# Side-chain edits in a minibinder against a DUF2846 protein

The target was a DUF2846 domain-containing protein from Alphaproteobacteria: MRVSSIAVLLMLGLAACEGSNVAMAPPGQDIAGKQFAPPPPGMGAVYFVNPSTASPVLNVTANGQEIGRLGTQTWMRTELAAGPYTLRCRGGGSANAMNMEIAPGNIRYVDVQMLPGQYVCSIRETDPGSGQAAVMSGSRAAQY

The starting design was a helical minibinder of 78 residues: VSHHRSLEQRVRDAYNPQRDAINKKRNNPEFRRDSAEHYRQLQQKYRRLQQKAKKGKASKKDQVAALEARAMAELLQQ

Structure prediction before any mutation:
């Protein structure tokens, strides 16, 4: 079937690569996002977090714009102009959405994961404590 | 190496409730594509963690993750 229990010999052997089912951001970007810095003027920041294990890849959009892909125990941060958004998840043959109004200076946390027992993706706002914990325990996924 | 209600069985019990939802979607084309990719990734993860365990390097979290990957893969396969 699949052969690869092999670490890439030439690569730095980064431990974060072994369990990931999505491409990872460079380590410097992971460190930067874990500072929870305020967004630029006129904008908000949104952390999308998937703290679950054994997750399929979940695609995330905001107003139809591709944000990125989340896998097991990964997160992304994006900065968005203040205003209304429809945020969507897609994966596992499922999709869901939520609405969010972003105010300037907001740092928001959105949980994106498969619902326990249902194999349907969920996208919902969570509290900063839970969101930051998921970020600190996870790895930053690469974004486009 | 455990009795009934082993760690493995408890993990399976946590994942089994998804069975009906998965079965309902089995003929959906988007589901088939997404689940095949997920299954492949779970199998790869399981193999990596099994190799780590053979080397005596697997943590408790690694052991749970391997069991989770197997439990989920079994649901997706059938």
């Amino acid at each position: 079937m699949r052969v690869s229990s092999i670490a890439v010999l030439l690569m730095l052997g980064l431990a974060a690569c072994e369990g990931s089912n999505v491409a990872m951001a460079p380590p410097g970007q992971d460190i930067a996002g874990k500072q929870f810095a305020p967004p630029p003027p006129g904008m908000g920041a949104v952390y999308f977090v998937n703290p679950s294990t054994a997750s399929p890849v979940l695609n995330v959009t905001a107003n139809g714009q591709e944000i990125g892909r989340l896998g097991t125990q990964t997160w992304m941060r994006t900065e968005l102009a203040a205003g209304p958004y429809t945020l969507r998840c897609r994966g596992g043959g499922s999709a869901n959405a939520m609405n969010m109004e972003i105010a300037p200076g907001n740092i928001r946390y959105v949980d994106v994961q498969m619902l326990p027992g249902q194999y349907v993706c969920s996208i919902r706002e969570t509290d900063p404590g839970s969101g930051q914990a998921a970020v600190m325990s996870g790895s930053r996924a690469a974004q486009y | 190496v455990s009795h009934h209600r082993s760690l493995e069985q408890r993990v399976r019990d946590a994942y089994n409730p998804q069975r009906d939802a998965i079965n309902k979607k089995r003929n959906n084309p988007e589901f088939r594509r997404d689940s095949a990719e997920h299954y492949r990734q779970l199998q790869q993860k399981y193999r990596r963690l099994q190799q780590k365990a053979k080397k005596g390097k697997a943590s408790k979290k690694d052991q749970v993750a391997a069991l989770e990957a197997r439990a989920m893969a079994e649901l997706l396969q059938q």

The site comprised the target loops Thr53–Pro56, Gly92–Gly93 and Pro116–Gln118, together with target Asn21 and the strand residue Tyr119, around which several binder side chains gathered. All structures and outcomes described here were computed, and none was measured. Each variant was made from the best design so far, called the parent. Residues belong to the binder unless assigned to the target.

## Ile22→Thr, Glu30→Ala, Gln44→Leu and Leu76→Ile

With these edits in place, predicted binding fell sharply. Ile22 in helix 2 and Leu76 in helix 4 had both rested against target Tyr119. Poorer hydrophobic cover for that ring may have contributed, but the variant could not be placed reliably, and no edit was isolated.

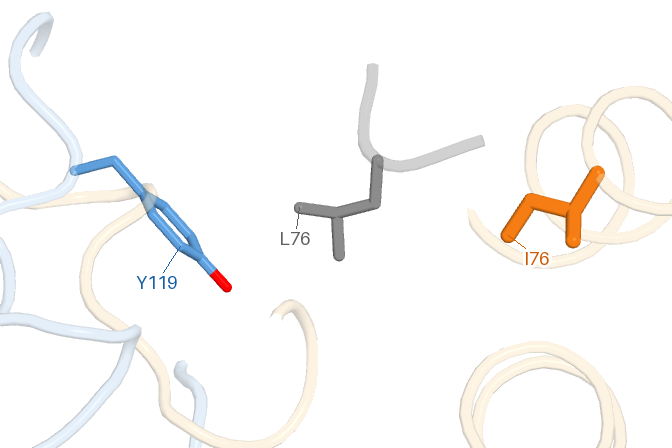
Leu76→Ile near target Tyr119, with the variant laid onto the parent's pose (old side chain gray, new orange, target residues blue). Here and below, any dashes link polar atoms that lie close in one sampled model; only those that persist from model to model count as bonds in the text.

## His38→Leu

There was reason to expect that His38→Leu made binding much weaker. In helix 3, histidine had hydrogen-bonded to target Tyr119 and the backbone of target Ala54 while touching target Ser55 and Pro56. Leucine cannot make those bonds, which this parent may have needed, although no dependable complex emerged to confirm it.

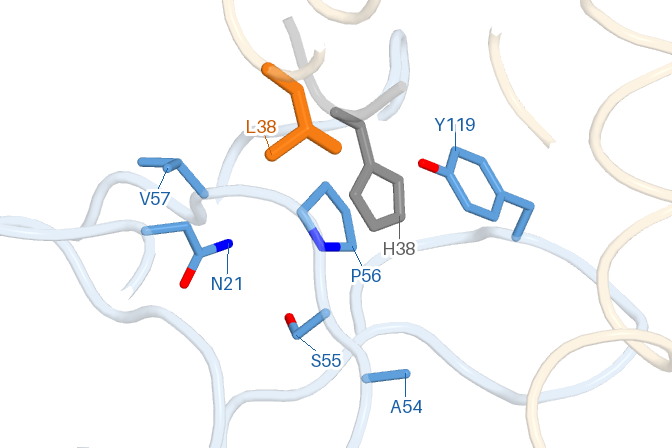
His38→Leu among target Ala54, Ser55, Pro56 and Tyr119.

## Ser35→Thr and Arg40→Gln

Against the target, this variant was predicted to perform far worse than the parent. In helix 3, Ser35 had only grazed target Tyr119, and Arg40 had lacked a lasting partner. The new binding mode was uncertain, and the old contacts did not explain the loss.

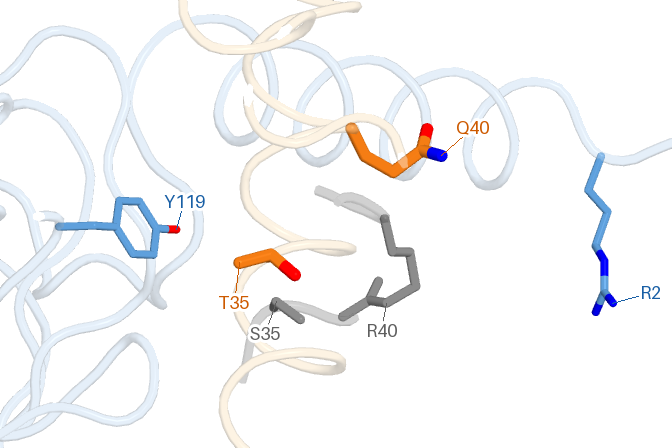
Ser35→Thr and Arg40→Gln with target Arg2 and Tyr119.

## Gln18→Leu

With Gln18→Leu, the modelled association seemed to deteriorate severely. This loop glutamine had lain against target Gly117, whereas the variant found no convincing placement. Glycine leaves its polar backbone accessible, which may suit an amide better than a branched hydrocarbon.

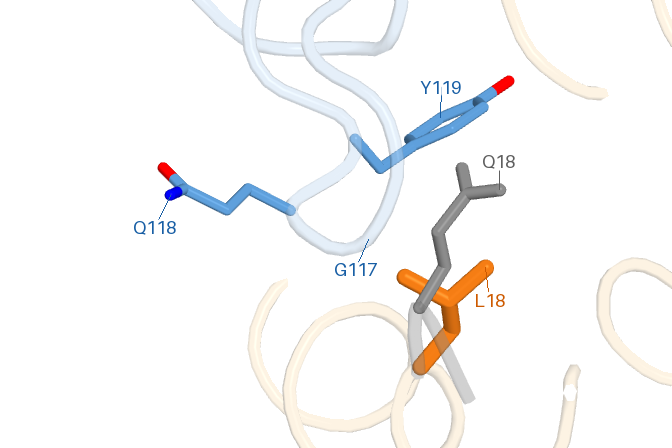
Gln18→Leu beside target Gly117, Gln118 and Tyr119.

## Asp34→Tyr

After Asp34→Tyr, computed binding deteriorated greatly relative to the parent. From helix 3, aspartate had hydrogen-bonded to the backbone of target Gly92 and Gly93. A bulky ring probably could not replace a compact carboxylate at this loop, though the variant's geometry remained unresolved.

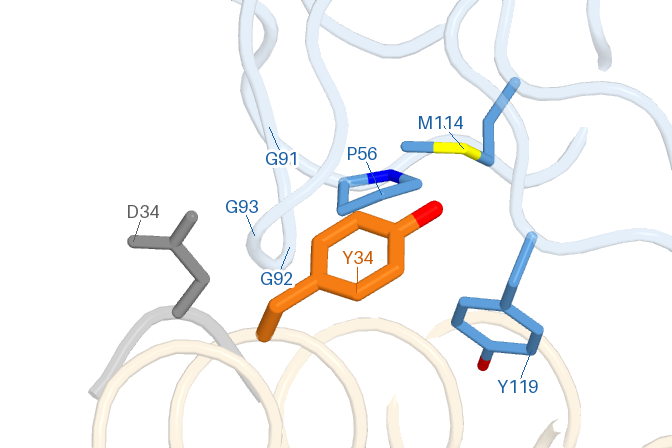
Asp34→Tyr near target Pro56, Gly91–Gly93 and Tyr119.

## Gln18→Leu, Arg40→Gln, Gln51→Ala and Glu68→Arg

In essence, these edits pushed predicted binding downward. Gln18 had touched target Gly117 and Glu68 had hydrogen-bonded to target Thr53, while the other two had no stable contacts. Without a reliable complex, it was unclear why the loss was milder than with Gln18→Leu alone. The starting design remained the parent.

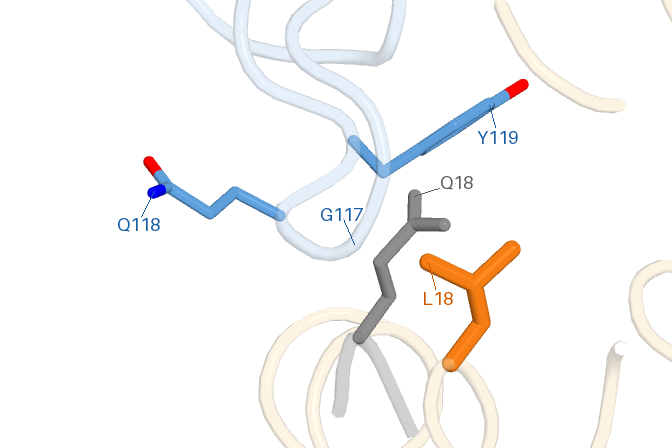
Gln18→Leu in the combined variant, with target Gly117–Tyr119.

## Lys45→Gln

With Lys45→Gln in place, predicted binding rose. Lysine in helix 3 had brushed target Ala54 and Thr72, and glutamine did likewise while also grazing target Gly19. Elsewhere, Glu30 gained a salt bridge to target Arg90, and Met72 reached target Ala54. Removing the positive charge may therefore have helped indirectly, by letting the binder settle better. This variant became the parent.

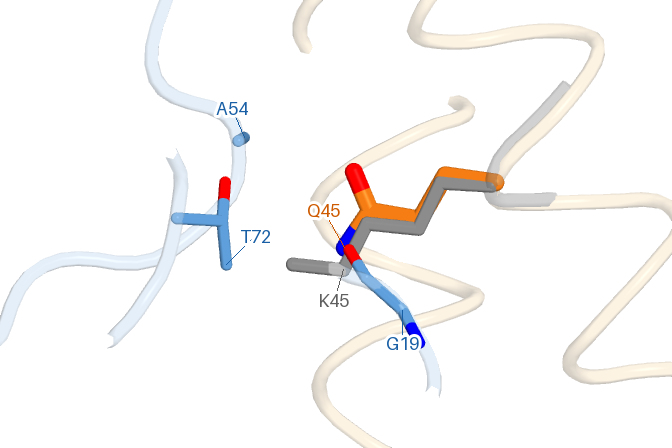
Lys45→Gln near target Gly19, Ala54 and Thr72, with the old binder laid onto the new pose.

## Gln41→Leu

Gln41→Leu was expected to make binding weaker. Leucine in helix 3 touched target Asn21 and Ala54 but could not retain glutamine's hydrogen bond to the asparagine. The binder shifted, breaking the bonds from Asp34 to target Gly93 and from Glu68 to target Thr53. New hydrogen bonds from Glu37 and Gln45 apparently did not compensate.

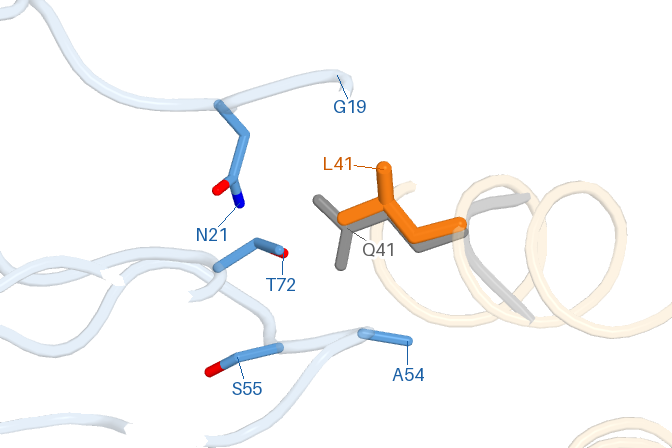
Gln41→Leu near target Asn21 and Ala54, with the old binder laid onto the new pose.

## Ser35→Ile and Leu76→Val

Against the target, this pair performed worse than the parent in the predictions. Ile35 met target Tyr119 more fully than serine had, and Val76 preserved leucine's contact with it. However, Lys25 lost its hydrogen bond to that tyrosine's backbone, which may have outweighed gains such as Gln41 bonding to target Val57.

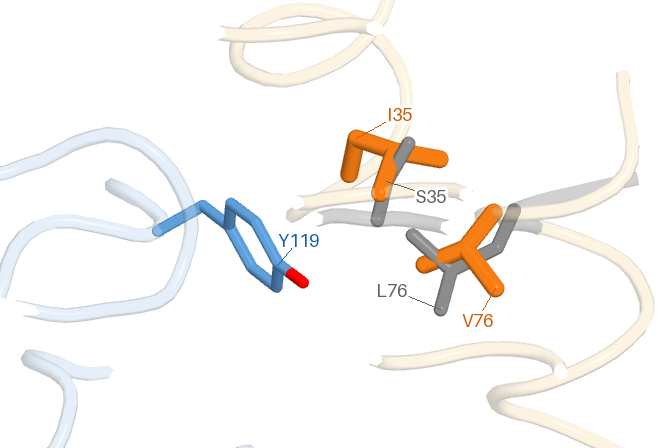
Leu76→Val and Ser35→Ile around target Tyr119.

## Tyr15→Ala and Gln41→Asp

With these edits, the computed association seemed to deteriorate. Asp41 still hydrogen-bonded to target Asn21, but shortening loop residue Tyr15 removed its contact with target Ala54, and Met72 lost the same partner. Reduced packing was a plausible cause, although the new negative charge could also have mattered.

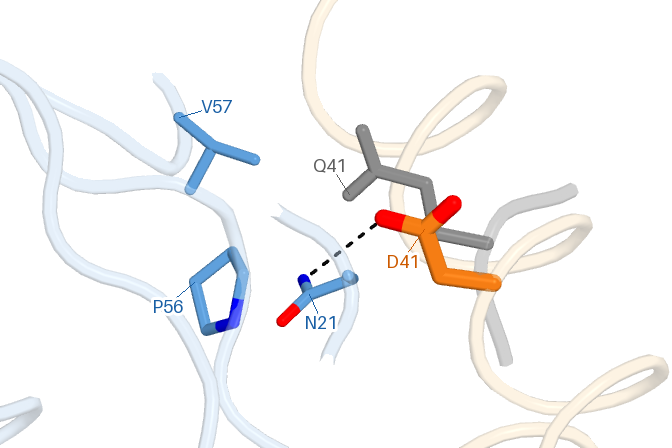
Gln41→Asp beside target Asn21, Pro56 and Val57.

## Gln41→His and Ala65→Lys

Following these edits, predicted binding improved over the parent. His41 gave up glutamine's hydrogen bond but laid its ring against target Ser20 and Asn21. In helix 4, the long Lys65 side chain hydrogen-bonded to target Gln73, where alanine had made no persistent contact. Either edit could have supplied the gain, and both were carried forward.

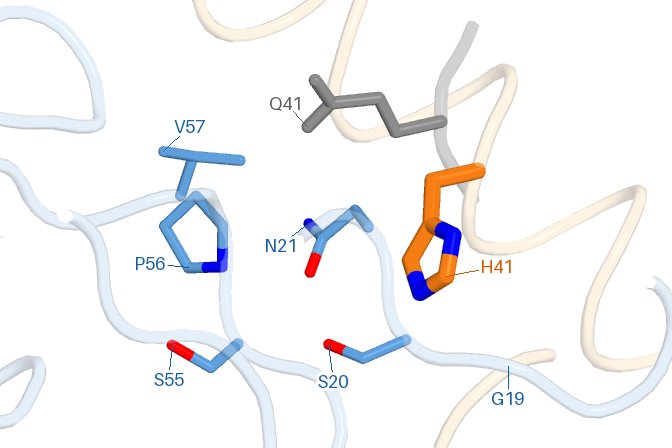
Gln41→His near target Gly19–Asn21 and Ser55–Val57.

## His4→Asp, His41→Gln, Lys61→Ser and Glu68→Leu

Taken together, these edits pushed modelled binding steeply downward. Positions 4 and 61 had no regular partners before or after, and Gln41 recovered its bond to target Asn21 while losing contact with target Ser20. Leu68 only skimmed target Thr53 and Ala54, forfeiting glutamate's hydrogen bond, and Tyr15 lost its packing against target Ala54. A looser hold on that loop may have contributed.

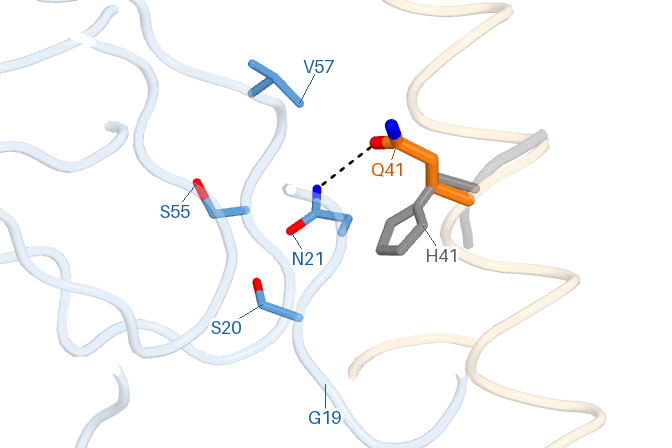
His41→Gln beside target Gly19, Ser20 and Asn21.

## Glu30→Tyr and His41→Ser

With both edits in place, predicted binding fell heavily. Glu30 had touched target Gly93, and His41 had covered target Ser20 and Asn21. Tyrosine replaced a charge with bulk, while serine offered less packing surface, but no trustworthy complex was available to distinguish their effects.

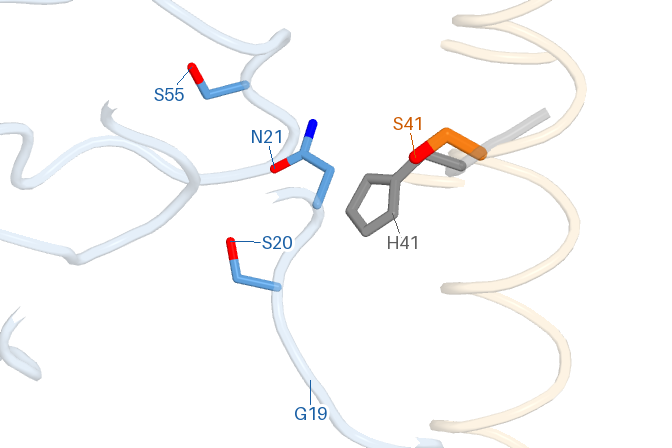
His41→Ser near target Ser20 and Asn21, with the variant laid onto the parent's pose.

## His38→Leu in the later parent

Here, there was reason to expect that His38→Leu made binding neither stronger nor weaker. Leucine stayed against target Ser55 and Pro56 but lost histidine's bonds to target Ala54 and Tyr119. Phe31 gained contact with target Gly92 as Glu30 and Asp34 released target Gly93. The edits acquired since the start may have made the histidine's bonds dispensable. The parent kept His38.

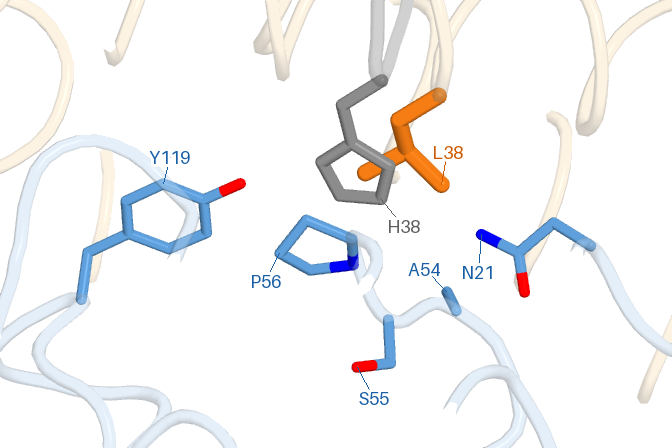
His38→Leu with target Asn21, Ala54–Pro56 and Tyr119.

## Tyr15→His, His38→Tyr, Leu42→Phe and Lys52→Tyr

Against the target, this variant was computed to perform much worse than the parent. Tyr15, His38 and Leu42 had converged on target Ala54, whereas Lys52 had scarcely reached target Glu18. Larger rings at positions 38 and 42 may have crowded the target loop, but the variant's placement was too uncertain to tell.

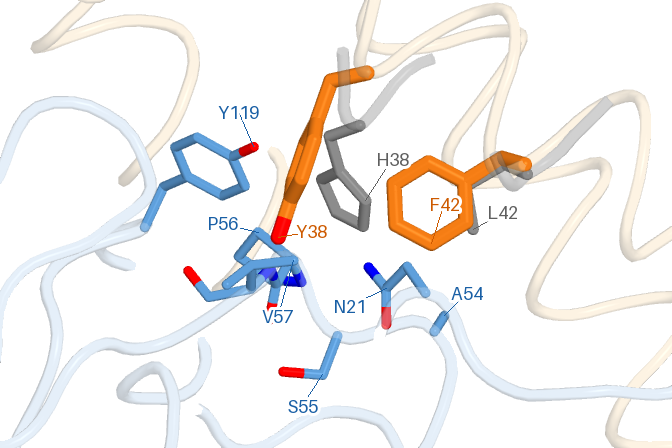
His38→Tyr and Leu42→Phe near target Ala54–Val57 and Tyr119, with the variant laid onto the parent's pose.

## Ala14→Arg, Ala21→Tyr, Ile22→Phe and Ala58→Ser

With these edits, the predicted association seemed to improve. In helix 2, Tyr21 kept alanine's contact with target Gln118 and extended to target Val120, while Phe22 replaced isoleucine against target Tyr119. Arg14 newly brushed target Pro116, and position 58 remained without a steady partner. Nearby, Tyr15 also met target Pro116 and Gln18 formed a backbone-to-backbone hydrogen bond with target Gly117, although Asp34 lost target Gly93. Broader aromatic cover of the target strand plausibly helped, but no edit was tested alone. All four were retained.

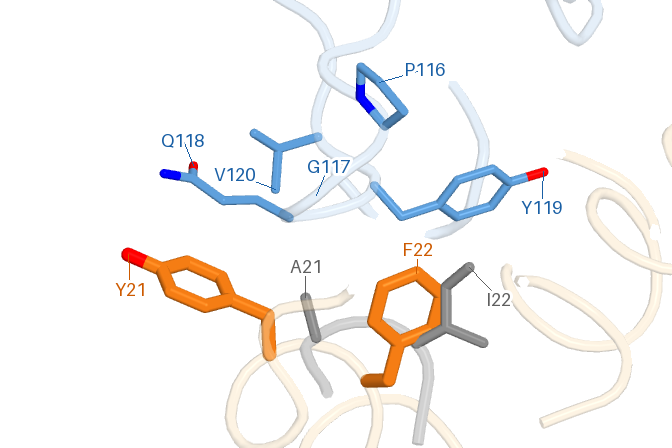
Ile22→Phe and Ala21→Tyr along target Pro116–Val120.

## The resulting design

The best design, predicted to bind far better than the start and with a confidently modelled interface, was: VSHHRSLEQRVRDRYNPQRDYFNKKRNNPEFRRDSAEHYRHLQQQYRRLQQKAKKGKSSKKDQVKALEARAMAELLQQ

It carried Ala14→Arg, Ala21→Tyr, Ile22→Phe, Gln41→His, Lys45→Gln, Ala58→Ser and Ala65→Lys.

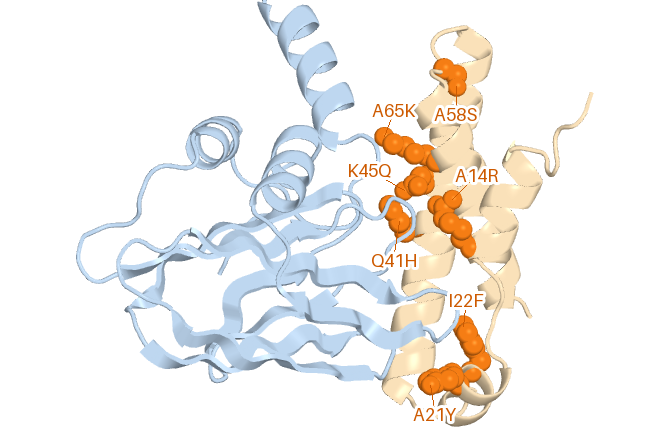
The final complex, with the target pale blue, the binder pale orange and side chains differing from the start as orange spheres.

## What the predictions favored

The predictions favored a hydrophobic surround for target Tyr119, supplied by Phe22, Phe31, Met72 and Leu76, with a small Ser35 and an aromatic Tyr21 alongside. Exposed target backbone was best matched by polar residues: Gln18 at target Gly117, Lys25 at target Gln118 and Tyr119, and a compact Asp34 at target Gly92. Acidic Glu30 complemented target Arg90.

Around target Thr53–Pro56, the favored design combined packing from Tyr15 and Leu42 with hydrogen bonds from His38, neutral Gln45 and Glu68. His41 against target Asn21 and Lys65 reaching target Gln73 were favored as a pair.

The predictions argued against leucine at positions 18 and 41 and tyrosine at 34. Less directly, combined edits cautioned against trimming residues 15, 22 or 76, enlarging 35, 38 or 42, and replacing the glutamates at 30 or 68. Leucine at 38 was tolerated only in an already improved parent, so an edit's predicted cost depended on the rest of the interface.